Q: The starting design is a 92-residue minibinder against an RNA-binding protein from Actinomycetes.

Target sequence: MNDVPIRDESIRLGQFLKLANLIDSGADAKAVIGDGMVRVNGQVETRRGRQLRPGDTVTFEGQSARVSG

Starting binder sequence: GFSRRLRELLRRLRRYAPRYERMVRRFYRSLERRVAAGGFSEEKFEAFLAEMRFHLARYKLRSPRERRLPPELIEEVLRFFRREYERALRAR

Structure prediction before any mutation:
């Protein structure tokens, strides 16, 4: 699992998917999140604006990344 | 273009819920990209399959008109993806 540092105290889920390279080229973050394809801390999250903080883990299509400070 | 077998599978999934079709379509496009990019090891592919199984098995129905996939159809989808992964690896 990759630890991905963020600049601020938190980051929106949609922004983190891009930052962590969890989204393939051509994938639409809004669409994949809205369709329930993304998990945060093991739970499906449908809000693109969900705030993530250090320690939160995001899983998409069998790939995971953890937010770090 | 999707193959005839994939299109037929997607039509079957849609009869249960349109989101099943969308999920599997997205997973298939991801499979194609990840095989083409290389480095999609068997370990990573098993994690990919496990994630797909989770979403298909744990889908929360969003209306009374939707129905859950039978477990055997979920397994059929997983077997289809494994064959596609293996075929694509042999072609490399």

How does it sit on the target?

A: It uses its second and third helices. From the second, Arg22 and Arg26 form salt bridges with target Asp35, Met23 and Phe27 rest against target Met37, and Ser30 and Arg34 hydrogen-bond to target Glu61. From the third, Glu51 pairs with target Arg39, Phe54 leans on that same arginine, and His55 hydrogen-bonds to the backbone of target Gly36. All structures and binding effects here are computational judgments from a prediction model, not measurements.

Q: Does Glu51→Lys make the binder bind the target better?

A: No, it is predicted to bind far worse. Binder Glu51 pairs with target Arg39 and lies against target Glu61 and Gly62. With lysine, the model cannot place the binder reliably, plausibly because a positive charge now faces the arginine.

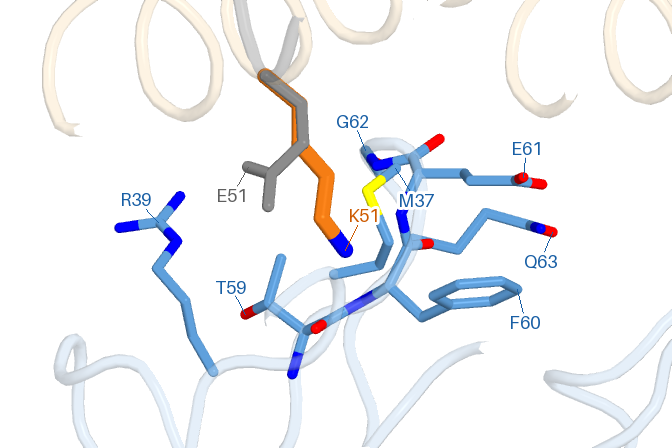
Glu51→Lys laid onto the earlier design's pose near target Arg39, Glu61 and Gly62, with the old side chain gray, the new one orange and target residues blue. Each close-up shows one of several predicted models, with close polar atoms joined by dashes; the text counts only contacts that most of the models share.

Q: Would Glu51→Gly be considered an affinity-maturing change?

A: No, predicted affinity erodes sharply, again without a trustworthy pose. Glycine brings no opposing charge, so simply losing the acid that meets target Arg39 may be enough, though glycine can also loosen a helix.

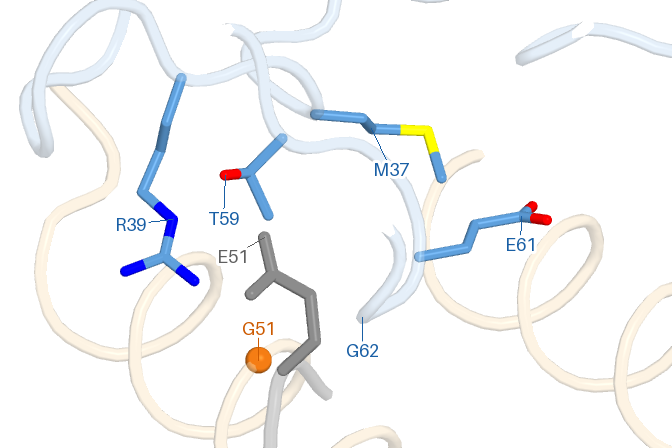
Glu51→Gly near target Arg39, Glu61 and Gly62.

Q: Would swapping the running best for the Arg34→Phe variant improve our hit?

A: No, it is a predicted setback. Binder Arg34 hydrogen-bonds to the backbone of target Glu61 and lies along target Gln63. Phenylalanine has no side-chain donor for that bond and only grazes Gln63.

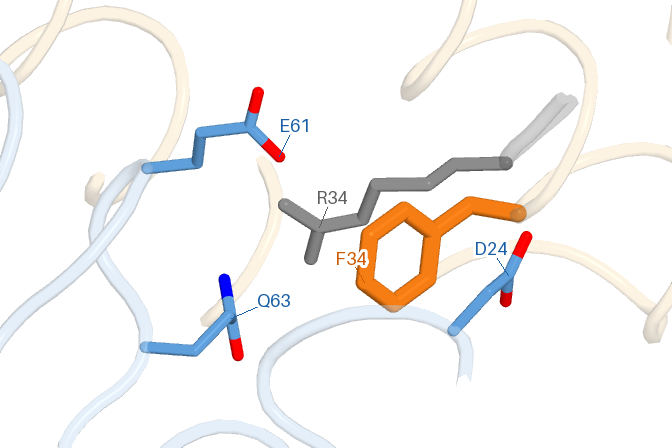
Arg34→Phe near target Asp24, Glu61 and Gln63.

Q: How should the Arg34→Met variant rank against the running best?

A: Far below it in predicted binding, with no dependable placement on the target. Methionine is flexible like arginine but, like phenylalanine, cannot bond to the target's Glu61 backbone. Both results suggest this spot prefers a polar or charged tip.

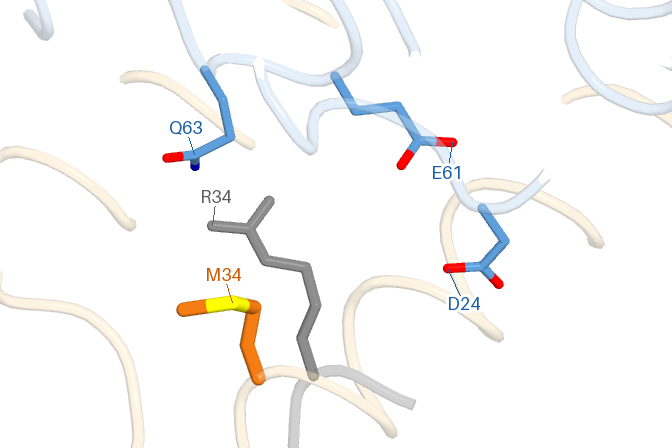
Arg34→Met near target Asp24, Glu61 and Gln63.

Q: Does His55→Phe give tighter binding?

A: No, predicted binding falls steeply. Binder His55 touches target Met37 and hydrogen-bonds to the backbone of target Gly36, whereas the variant has no credible docked pose. Phenylalanine keeps a ring but lacks its nitrogens, so the hydrogen bond probably matters.

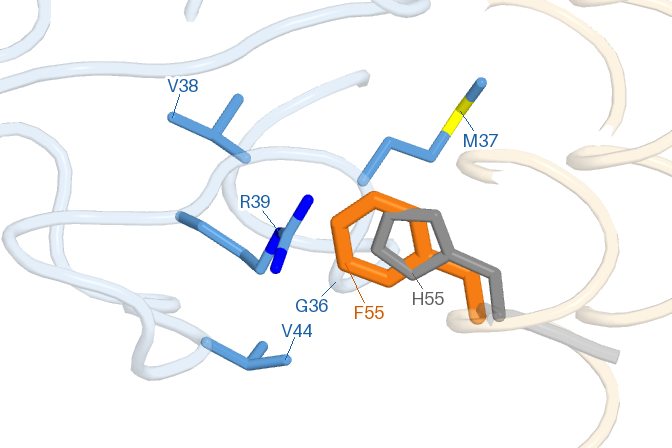
His55→Phe near target Gly36, Met37 and Arg39.

Q: Would Glu51→Asp count as affinity maturation?

A: Yes, predicted affinity rises, and this variant becomes the running best. Binder Asp51 keeps the salt bridge to target Arg39 and adds hydrogen bonds to the backbone of target Glu61 and Gly62. The shorter side chain seems to hold the same charge where it can reach both the arginine and the loop.

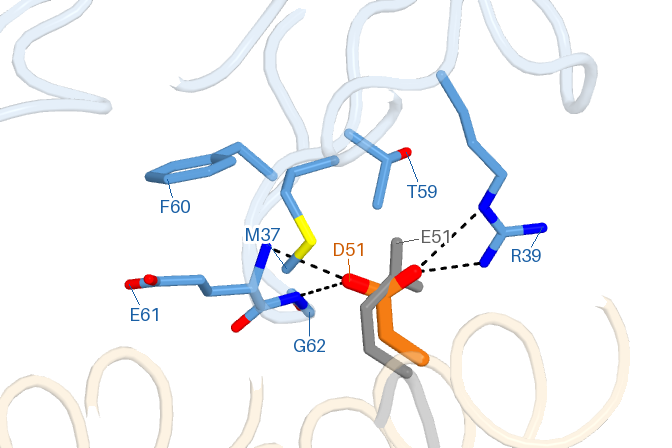
Glu51→Asp near target Arg39, Glu61 and Gly62.

Q: Would moving to the Phe27→Ala variant improve our hit?

A: No, it is a lateral change in the prediction. Binder Phe27 rests on target Met37 and Glu61, while alanine just brushes Glu61. New contacts elsewhere, including a salt bridge from binder Arg26 to target Asp35, may compensate for the missing ring.

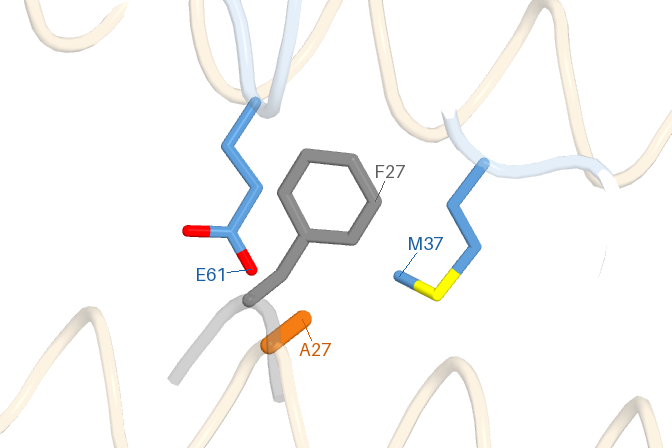
Phe27→Ala near target Met37 and Glu61.

Q: Where does the Arg58→Asn variant rank?

A: Above the running best in predicted binding, so it is carried forward with Asp51. Neither residue at this third-helix position touches the target steadily. Elsewhere, binder Arg19 gains a backbone hydrogen bond and Arg26 a salt bridge, both with target Asp35, while binder Phe54 leaves target Val44. The effect looks indirect, and the contacts do not establish its cause.

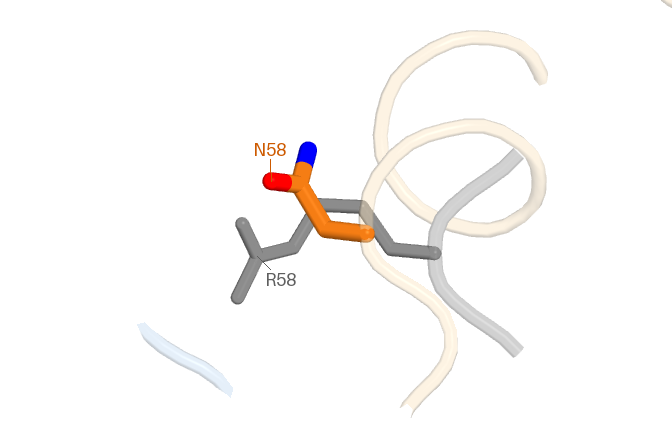
Arg58→Asn, with no target residue close enough to be drawn.

Q: Does Ser30→Leu strengthen binding?

A: No, binding is predicted to be far weaker, and the pose becomes uncertain. Binder Ser30 sits against target Glu61 and hydrogen-bonds to it. Leucine removes the hydroxyl and adds greasy bulk beside a charged group, and either could be the problem.

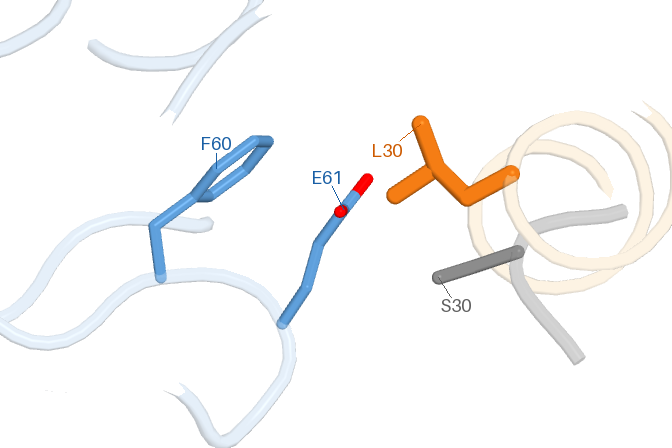
Ser30→Leu near target Phe60 and Glu61.

Q: Would Phe54→Glu mature affinity?

A: No, it erodes predicted affinity heavily. Binder Phe54 lies against target Arg39, which glutamate hardly reaches. An aromatic face suits arginine's flat, charged end, and losing it appears to outweigh gains elsewhere, such as a salt bridge from binder Arg22 to target Asp35.

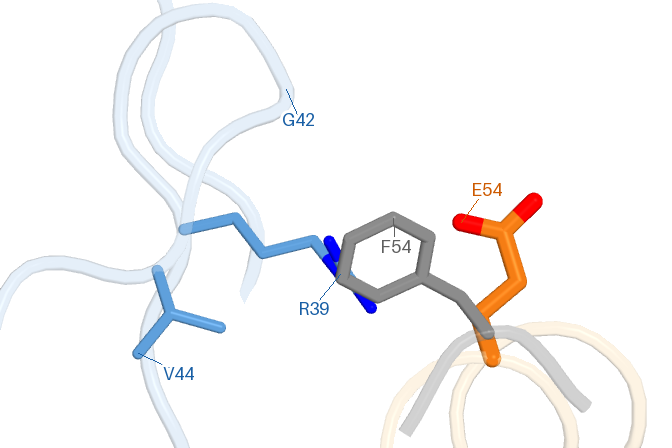
Phe54→Glu near target Arg39, Gly42 and Val44.

Q: Would adopting the Phe27→Tyr variant improve our hit?

A: Yes, it is a predicted improvement, and Tyr27 joins Asp51 and Asn58 in the running best. The ring still rests on target Met37 and Glu61, with no hydrogen bond evident for its hydroxyl. Binder Arg22 gains a salt bridge to target Asp35, and binder Ala47 and Phe48 meet target Gly62 and Glu61, respectively. Binder Arg33 and Arg34 lose their bonds to Glu61. A subtle reseating may explain the gain.

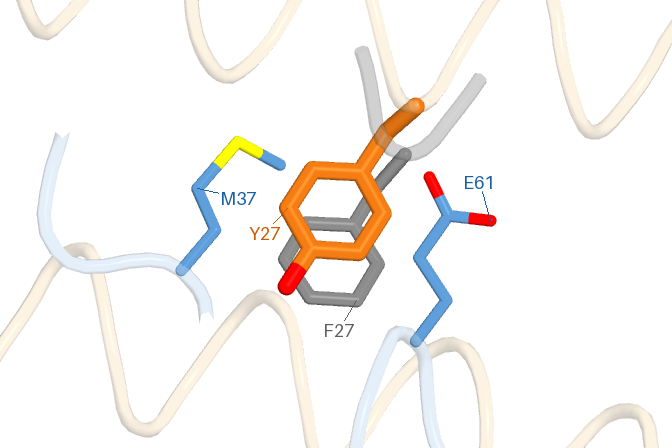
Phe27→Tyr near target Met37 and Glu61.

Q: How does the Phe54→Trp variant rank?

A: Level with the running best in predicted binding, so phenylalanine stays. Tryptophan keeps the contact with target Arg39 and extends to target Val44, while binder Asp51 and Arg62 lose backbone bonds to target Gly62 and Gly34, respectively. A larger aromatic seems tolerated without a net benefit.

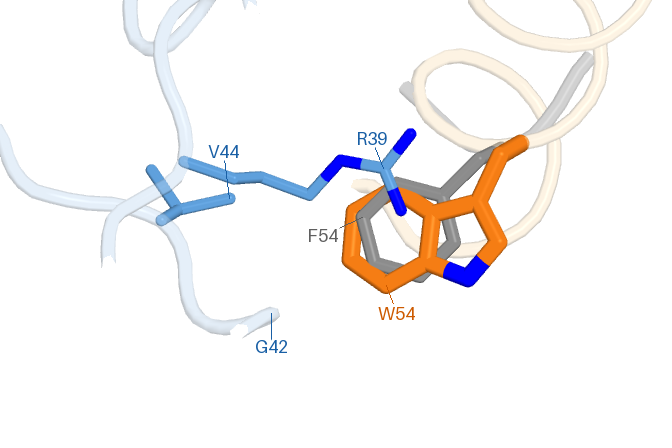
Phe54→Trp near target Arg39, Gly42 and Val44.

Q: Does Arg26→His make it bind better?

A: No, predicted binding stays about the same. Histidine gives up the salt bridge to target Asp35, keeps touching target Met37 and adds target Val32. Binder Arg19 and Arg22 still engage Asp35, which may make this bridge dispensable.

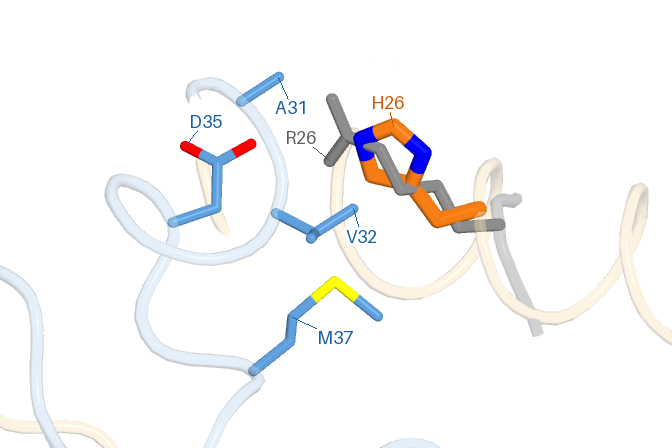
Arg26→His near target Val32, Asp35 and Met37.

Q: Is Phe48→Trp an affinity-maturing substitution?

A: No, predicted affinity stays flat. Tryptophan lies against target Glu61 as phenylalanine does and adds a hydrogen bond to it. However, binder Ala47 loses its contact with target Gly62 and Asp51 its hydrogen bond there, so the changes may cancel.

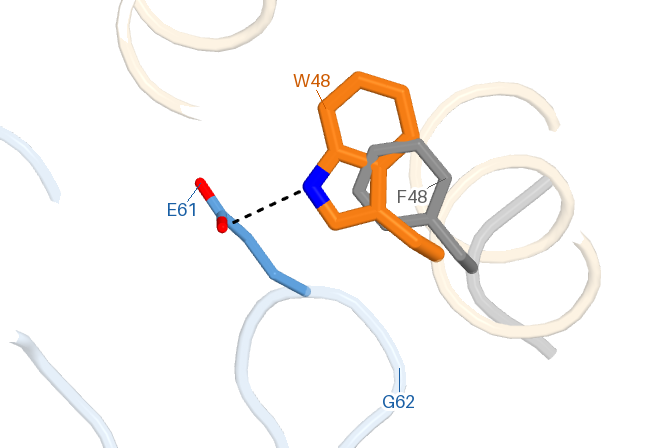
Phe48→Trp near target Glu61 and Gly62.

Q: With Tyr27 now in place, would switching to Phe54→Glu improve our hit?

A: No, it is a large predicted setback. This time the glutamate does form a salt bridge with target Arg39, but binder Asp51 loses its own. The acids may compete for the arginine, and the aromatic contact is gone as before.

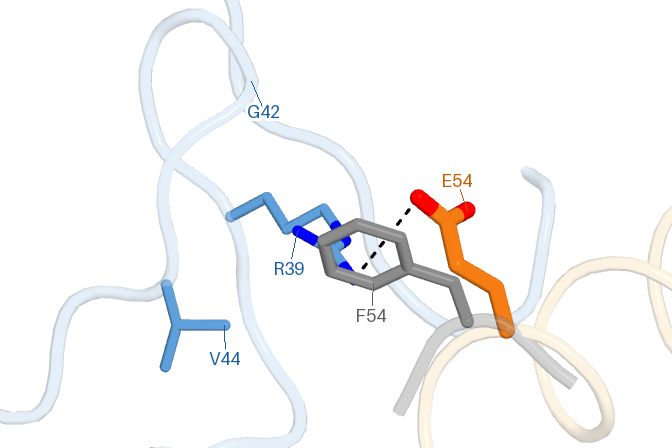
Phe54→Glu in the Tyr27 design, near target Arg39, Gly42 and Val44.

Q: Where should the Phe54→Asp variant be ranked?

A: Far below the running best in predicted binding. Aspartate bridges to target Arg39, and here binder Asp51 keeps its bridge too, though it loses its bond to target Gly62. Competition therefore cannot be the whole story. What every acidic variant at position 54 lacks is the ring against the arginine.

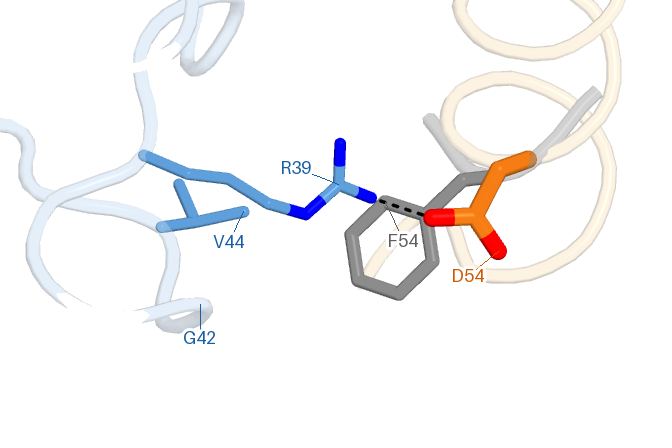
Phe54→Asp near target Arg39, Gly42 and Val44.

Q: Does Arg22→Tyr improve binding?

A: No, the variant is predicted to bind much worse. A neutral hydrogen bond replaces the salt bridge to target Asp35. Binder Arg26 also leaves target Asp35 and Met37 for target Glu61, so the cost may come from weakened charge pairing around Asp35 as a whole.

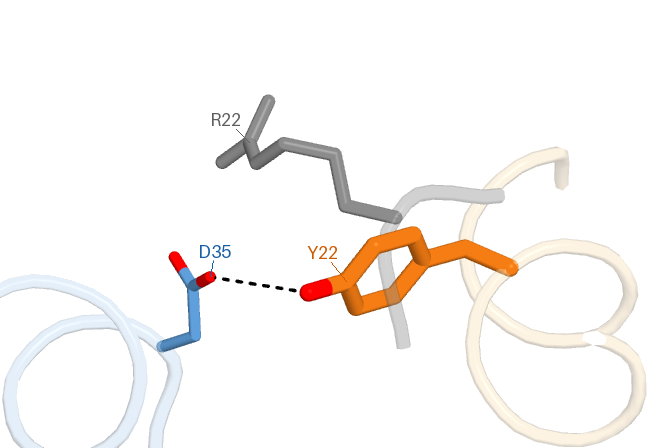
Arg22→Tyr near target Asp35.

Q: Would Arg19→Lys be considered affinity-maturing?

A: No, it erodes predicted affinity. Binder Arg19, on the second helix, forms a salt bridge with target Asp35 in the running best. Lysine still touches that residue but bonds to its backbone instead. Charge alone seems insufficient, perhaps because arginine's longer reach and forked tip fit the carboxylate better.

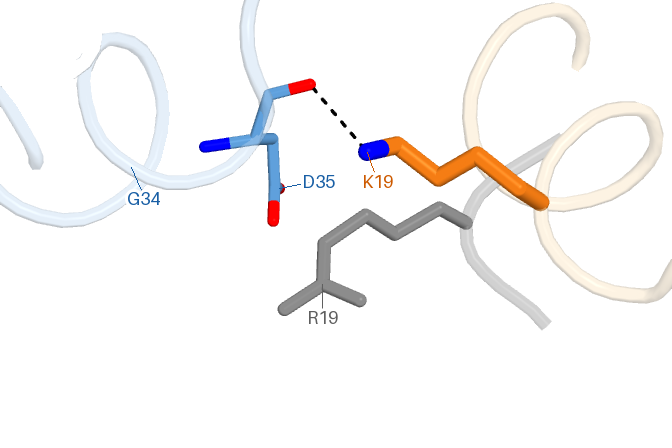
Arg19→Lys near target Gly34 and Asp35.

Q: Would taking the Arg33→Tyr variant improve our hit?

A: No, the predicted change is lateral, so it is not kept. Binder Arg33 only skims target Asp24, and tyrosine settles against it more fully. Binder Arg34 regains its bond to target Glu61 while Asp51 loses its bond to target Gly62, apparently an even trade.

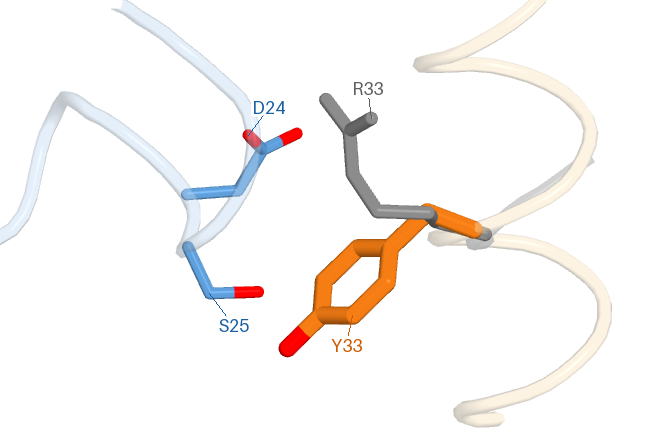
Arg33→Tyr near target Asp24 and Ser25.

Q: Which design comes out best overall?

A: The one carrying Phe27→Tyr + Glu51→Asp + Arg58→Asn. It is predicted to bind far better than the starting design, and its interface is modelled with confidence.

Final binder sequence: GFSRRLRELLRRLRRYAPRYERMVRRYYRSLERRVAAGGFSEEKFEAFLADMRFHLANYKLRSPRERRLPPELIEEVLRFFRREYERALRAR

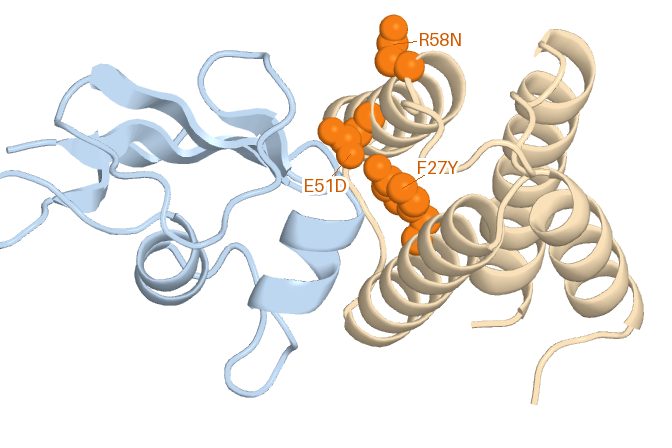
The whole final complex, with the target pale blue, the binder pale orange and the side chains that differ from the start as orange spheres.

Q: What does this target want from a binder?

A: The predictions favor giving target Arg39 both an acid and a ring. The acid belongs at binder position 51, preferably aspartate, which also bonds to the backbone of the target's Glu61–Gly62 loop. The ring belongs at position 54, as phenylalanine or tryptophan. Target Asp35 favors arginines at binder positions 19 and 22, while position 26 also accepts histidine.

Around target Gly36, Met37 and Glu61, the predictions favor histidine at binder position 55, a small hydrogen-bonding serine at 30 and tyrosine at 27. Asparagine is preferred to arginine at 58, despite making no steady contact.

They disfavor lysine or glycine at 51, acids at 54, lysine at 19, tyrosine at 22, and nonpolar replacements at 30, 34 or 55, although position 34 was varied only in the starting design. Extra contact from tryptophan at 48 or 54, or tyrosine at 33, brings no predicted gain, so a new contact is best judged together with what shifts elsewhere in the interface.